User: The target is the OmpR-family two-component response regulator RegX3 from Flavobacterium.

Target sequence: MNTIPNLLIIENDTMTSDILSIILEREKFNLTIAKDGNEAISLVQKKPFDLILIAILIPPRSGLEVINYLSKNYPNIPIVALSNLADEEKTVEEAFQLGVSDFIAKPFNPNELLLRIKRLLKK

Starting binder: PTEEEEEKLAFNLMVIKQYATDIAENPGPHTPTNLEILLRLMELLKSRIKKLPDPKEAAERIARRIREDPILMKILKLAYEYREAERRAAQ

Expert: All structures and outcomes here are a model's predictions, plausible but untested by experiment.

User: What does p.Ile37Glu do to the starting binder?

Expert: It ranks lower. The change puts a charge in place of a hydrophobic side chain on helix 2, but neither version docks reliably, so contacts cannot explain the drop.

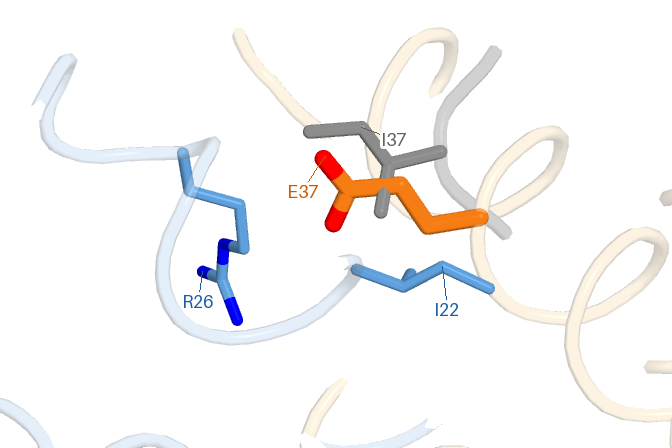
The change p.Ile37Glu near target Ile22 and Arg26, with the old side chain gray, the new one orange and target residues blue. Dashes in these pictures mark polar contacts in a single prediction; the text follows the consensus of the predictions, so the two can differ.

User: What about p.Phe11Ile + p.Val15Leu + p.Asp22Tyr on helix 1?

Expert: This is predicted to bind worse than the start. Its placement stays uncertain, and no single change can be blamed.

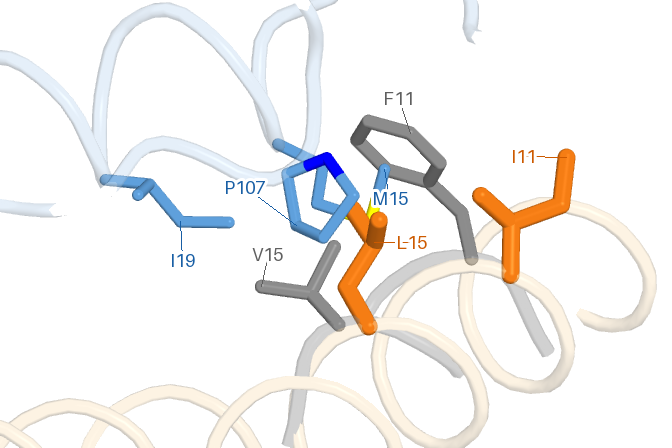
The changes p.Phe11Ile + p.Val15Leu near target Met15, Ile19 and Pro107, with the old binder overlaid on the new pose.

User: And p.Lys8Tyr + p.Ile37Asp + p.Arg40Met?

Expert: The modelled interaction gets weaker. The two helices together lose two positive charges and gain a negative one, but there is no dependable pose to interpret.

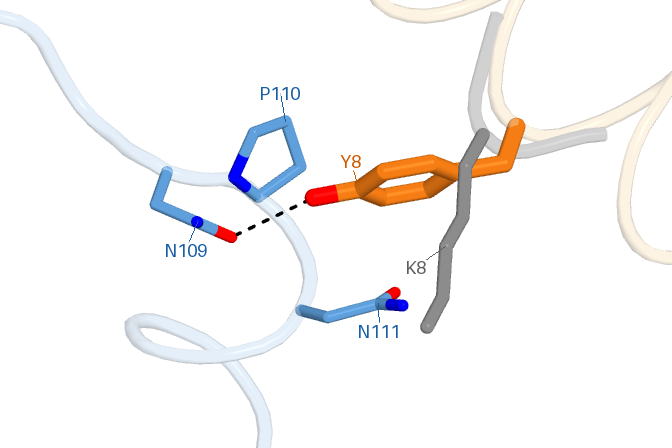
The change p.Lys8Tyr near target Asn109, Pro110 and Asn111, with the old binder overlaid on the new pose.

User: How does p.Phe11Met fare?

Expert: It ranks about level, so the start remains the template. The binder now has a discernible pose, with its Met11 against target Thr16 and Lys106, but this brings no clear advantage.

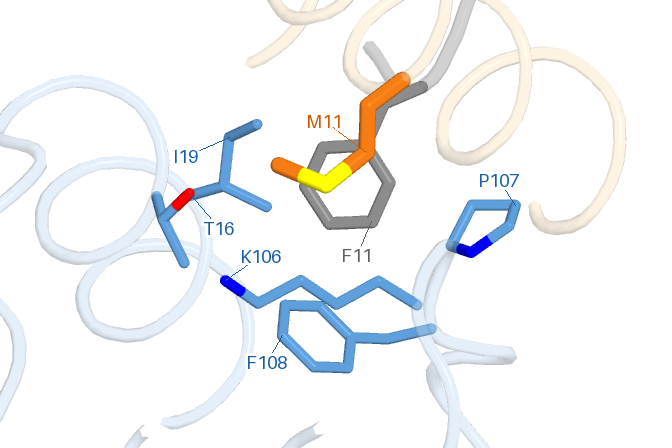
The change p.Phe11Met near target Thr16, Ile19, Lys106 and Phe108.

User: What happens with p.Arg40Trp?

Expert: It is inferior by the score. A bulky aromatic replaces a charged side chain on helix 2, and the docking is too uncertain to show why that hurts.

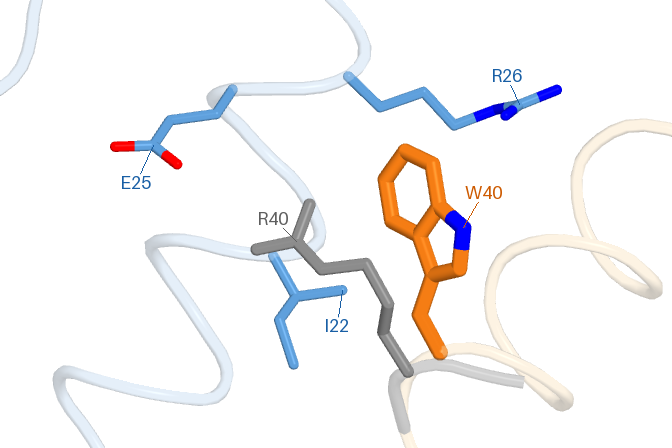
The change p.Arg40Trp near target Ile22, Glu25 and Arg26.

User: And next door, p.Leu41Lys?

Expert: That is predicted to bind more weakly. Losing a hydrophobic side chain may matter, though no reliable contacts support the idea.

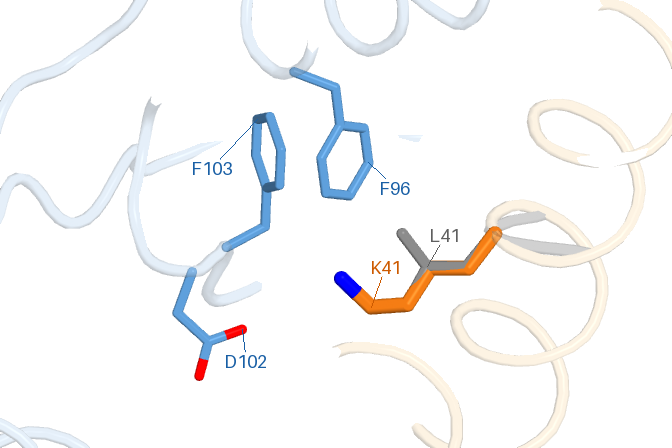
The change p.Leu41Lys near target Phe96, Asp102 and Phe103, with the old binder overlaid on the new pose.

User: What does p.Gln18Phe do?

Expert: It ranks higher and becomes the template. The glutamine version has no settled placement, whereas Phe18 on binder helix 1 rests against the target loop at Phe108 and Asn109, and against Pro110 just beyond. A broad, nonpolar ring suits aromatic and proline surfaces, so it probably anchors the helix there.

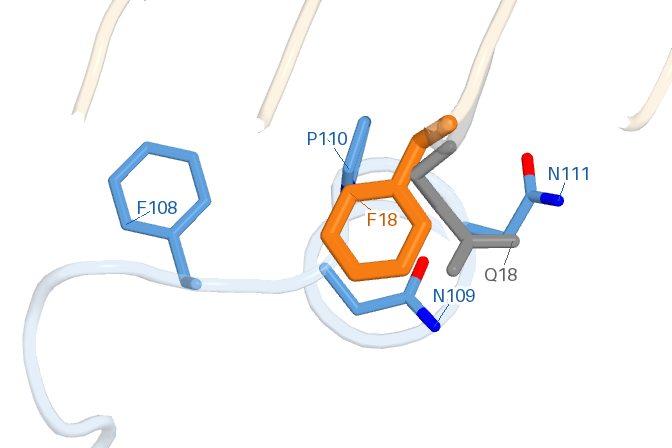
The change p.Gln18Phe near target Phe108, Asn109, Pro110 and Asn111.

User: On that template, what about p.Arg48Lys?

Expert: Predicted binding is essentially unchanged, and the template keeps arginine. On binder helix 2, Arg48 hydrogen-bonds to the backbone of target Thr14, touches Met15 and forms a salt bridge with Asp18. Lysine finds no lasting partner, and the pose shifts. Binder Lys8 loses its salt bridge to target Asp13, while binder Phe11 and Val15 reach target Met15, which may compensate.

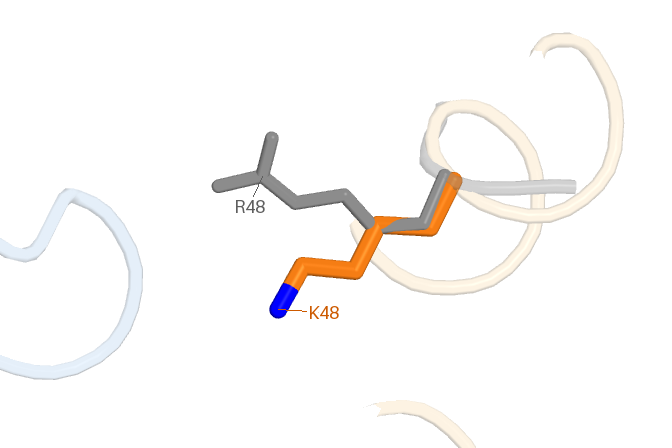
The change p.Arg48Lys, with the old binder overlaid on the new pose and no target residue near enough to draw.

User: How does p.Phe18Pro compare?

Expert: The modelled interaction weakens. Proline keeps the contact with target Pro110 but loses Phe108 and Asn109. It offers less surface than phenylalanine and may also distort helix 1.

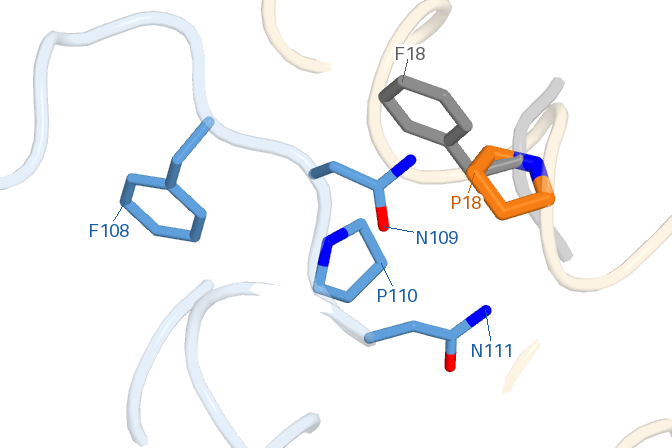
The change p.Phe18Pro near target Phe108, Asn109, Pro110 and Asn111.

User: What comes of p.Val15Ile + p.Arg40Trp + p.Arg48Met?

Expert: This step ranks far lower, and the binder no longer docks reliably. In the template, binder Val15 touches target Ile19, while binder Arg40 and Arg48 pair with target Glu25 and Asp18, respectively. Removing both salt bridges is a plausible cause, although the three changes are not separated.

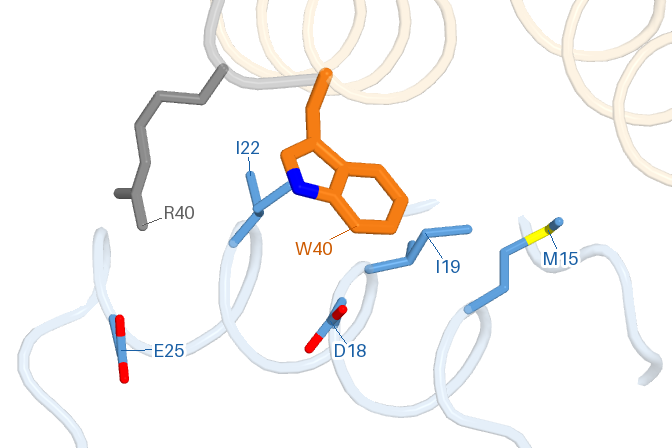
The change p.Arg40Trp, shown with target Asp18, Ile19, Ile22 and Glu25.

User: And p.Phe18Met?

Expert: It is predicted to bind worse. Methionine touches only target Asn109, giving up Phe108 and Pro110. Hydrophobicity alone seems insufficient here, and the ring's shape probably matters.

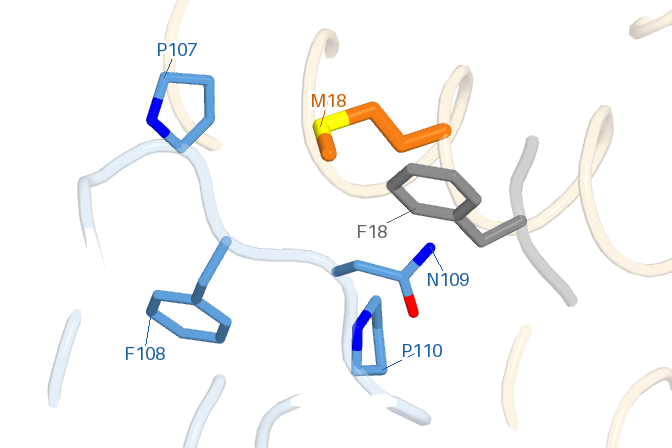
The change p.Phe18Met near target Pro107, Phe108, Asn109 and Pro110.

User: What about p.Phe18Ser + p.Tyr19Ser + p.Asn34Glu?

Expert: The combination is inferior by the score. Binder Ser18 trades the ring's packing for a hydrogen bond to target Asn109. Binder Tyr19 lies against target Ile23 and Pro110, whereas serine only grazes Pro110. On binder helix 2, Glu34 replaces a hydrogen bond to target Arg26 with a salt bridge, and also bonds to target Asn111. The new polar contacts apparently cannot repay the lost aromatic packing.

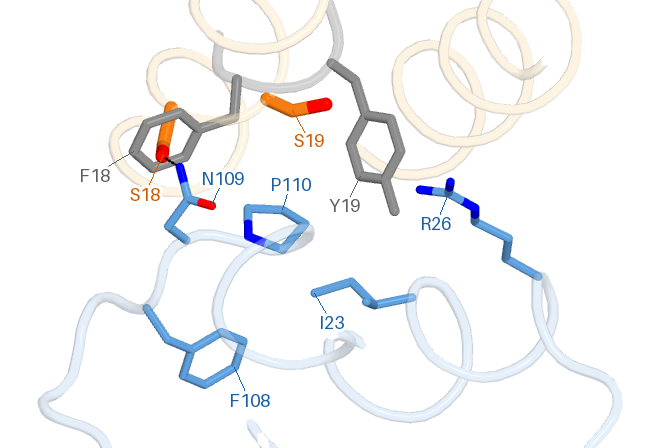
The changes p.Phe18Ser + p.Tyr19Ser near target Ile23, Arg26, Phe108, Asn109 and Pro110.

User: How does p.Asn12Leu do?

Expert: It is predicted to bind more tightly, and joins Phe18 in the template. On binder helix 1, Asn12 touches only target Ile19, while leucine reaches both Met15 and Ile19. Binder Leu9 also meets target Met15, though binder Leu41 leaves target Ile19. Leucine likely matches this greasy face of the target helix better than a polar amide does.

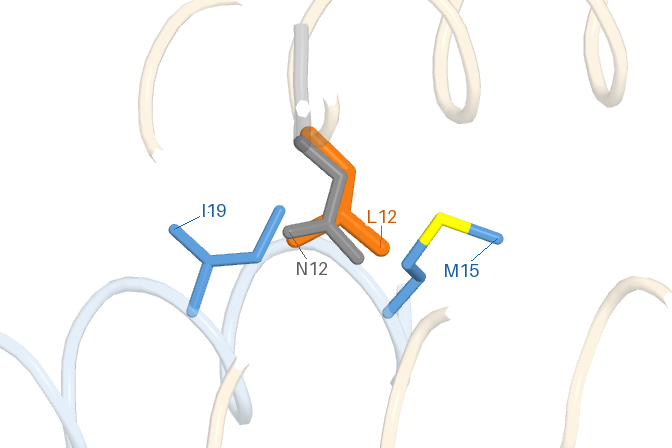
The change p.Asn12Leu near target Met15 and Ile19.

User: What follows from p.Tyr19Leu + p.His30Glu + p.Arg48Lys?

Expert: The modelled interaction gets much stronger, and all three enter the template. Binder Leu19 keeps tyrosine's contact with target Pro110 but drops Ile23. Position 30 on helix 2 has no persistent target contact before or after. Binder Lys48 stays on target Met15 and exchanges a hydrogen bond to Thr14 for a salt bridge with Asp18.

Nearby, binder Val15 moves from target Ile19 to Phe108 and Pro110, and binder Phe18 swaps target Pro110 for Pro107. The smaller leucine may let helix 1 settle against the loop, but this step cannot credit any one change.

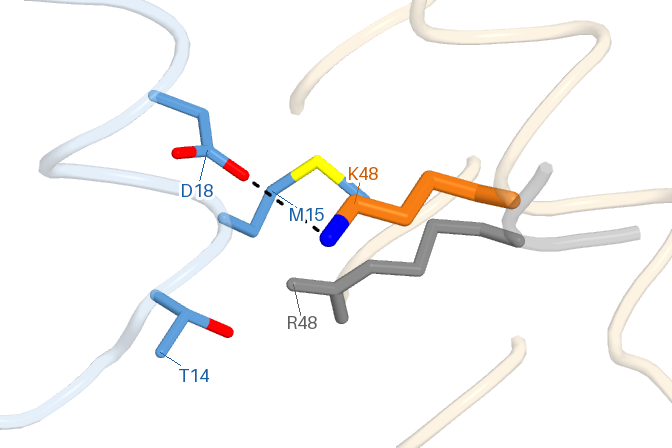
The change p.Arg48Lys near target Thr14, Met15 and Asp18.

User: And p.Leu12Ile + p.Val15Trp + p.Asp22Ser?

Expert: That is predicted to bind far worse. Binder Trp15 spreads across target Ile19, Ile23 and Lys106 through Phe108, but leaves Pro110. Binder Ile12 loses target Ile19, and binder Ser22 bonds to target Asn109 but no longer Asn111. Binder Lys8 also loses its salt bridge, and binder Phe11 comes off target Thr16 and Ile19. Tryptophan may wedge the helix away, though its effect is not isolated.

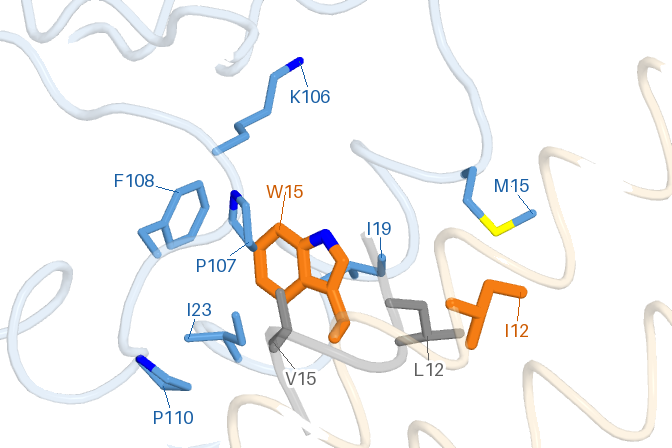
The changes p.Leu12Ile + p.Val15Trp near target Met15, Ile19, Ile23 and Phe108.

User: What does the reversal p.Lys48Arg do?

Expert: It ranks about the same, so lysine stays. Arginine keeps target Met15 but lacks the salt bridge to Asp18. Binder Leu44 gains target Met15, while binder Leu19 loses target Pro110. Since this swap is neutral in both directions, the earlier large gain probably comes from Leu19, Glu30 or both.

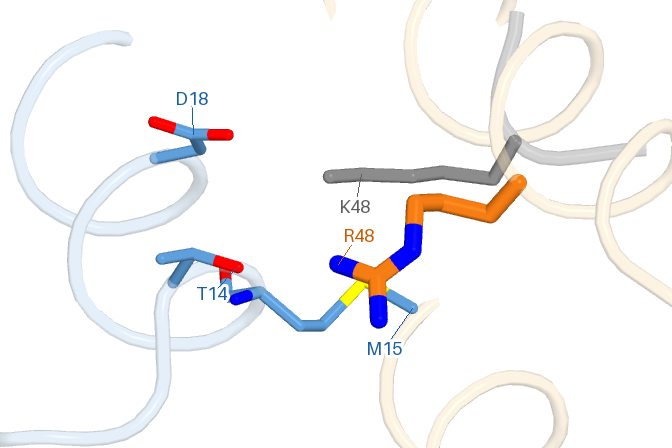
The change p.Lys48Arg near target Thr14, Met15 and Asp18.

User: Which design is best overall?

Expert: It carries p.Asn12Leu + p.Gln18Phe + p.Tyr19Leu + p.His30Glu + p.Arg48Lys, ranks far higher than the start and has a confidently predicted interface.

Final binder: PTEEEEEKLAFLLMVIKFLATDIAENPGPETPTNLEILLRLMELLKSKIKKLPDPKEAAERIARRIREDPILMKILKLAYEYREAERRAAQ

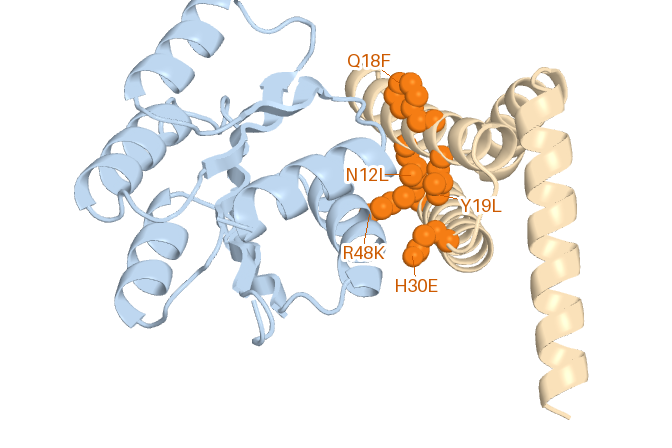
The whole final complex, with the target pale blue, the binder pale orange and side chains that differ from the start as orange spheres.

User: What does this target want from a binder?

Expert: The predictions favor a hydrophobic face edged with polar partners. On binder helix 1, the best-supported choices are an aromatic Phe18 against target Pro107 to Asn109, and a nonpolar Leu12 against target Met15 and Ile19. Binder Phe11, Met14, Val15 and Leu19 extend the packing around the loop. On helix 2, binder Leu41 and Leu44 cover target Ile19 and Ile22, while binder Thr33 and Ile37 lean on target Arg26.

At the edges, positive side chains at binder positions 8, 40 and 48 meet target Asp13, Glu25 and Asp18, respectively, with lysine and arginine ranking alike at 48. Binder Asp22 hydrogen-bonds to target Asn109 and Asn111.

The predictions disfavor proline or methionine at binder position 18 and, in the starting design, glutamate at 37, tryptophan at 40 or lysine at 41. More tentatively, combined changes argue against serines at 18 and 19, great bulk at 15, and removing the positive charges at both 40 and 48.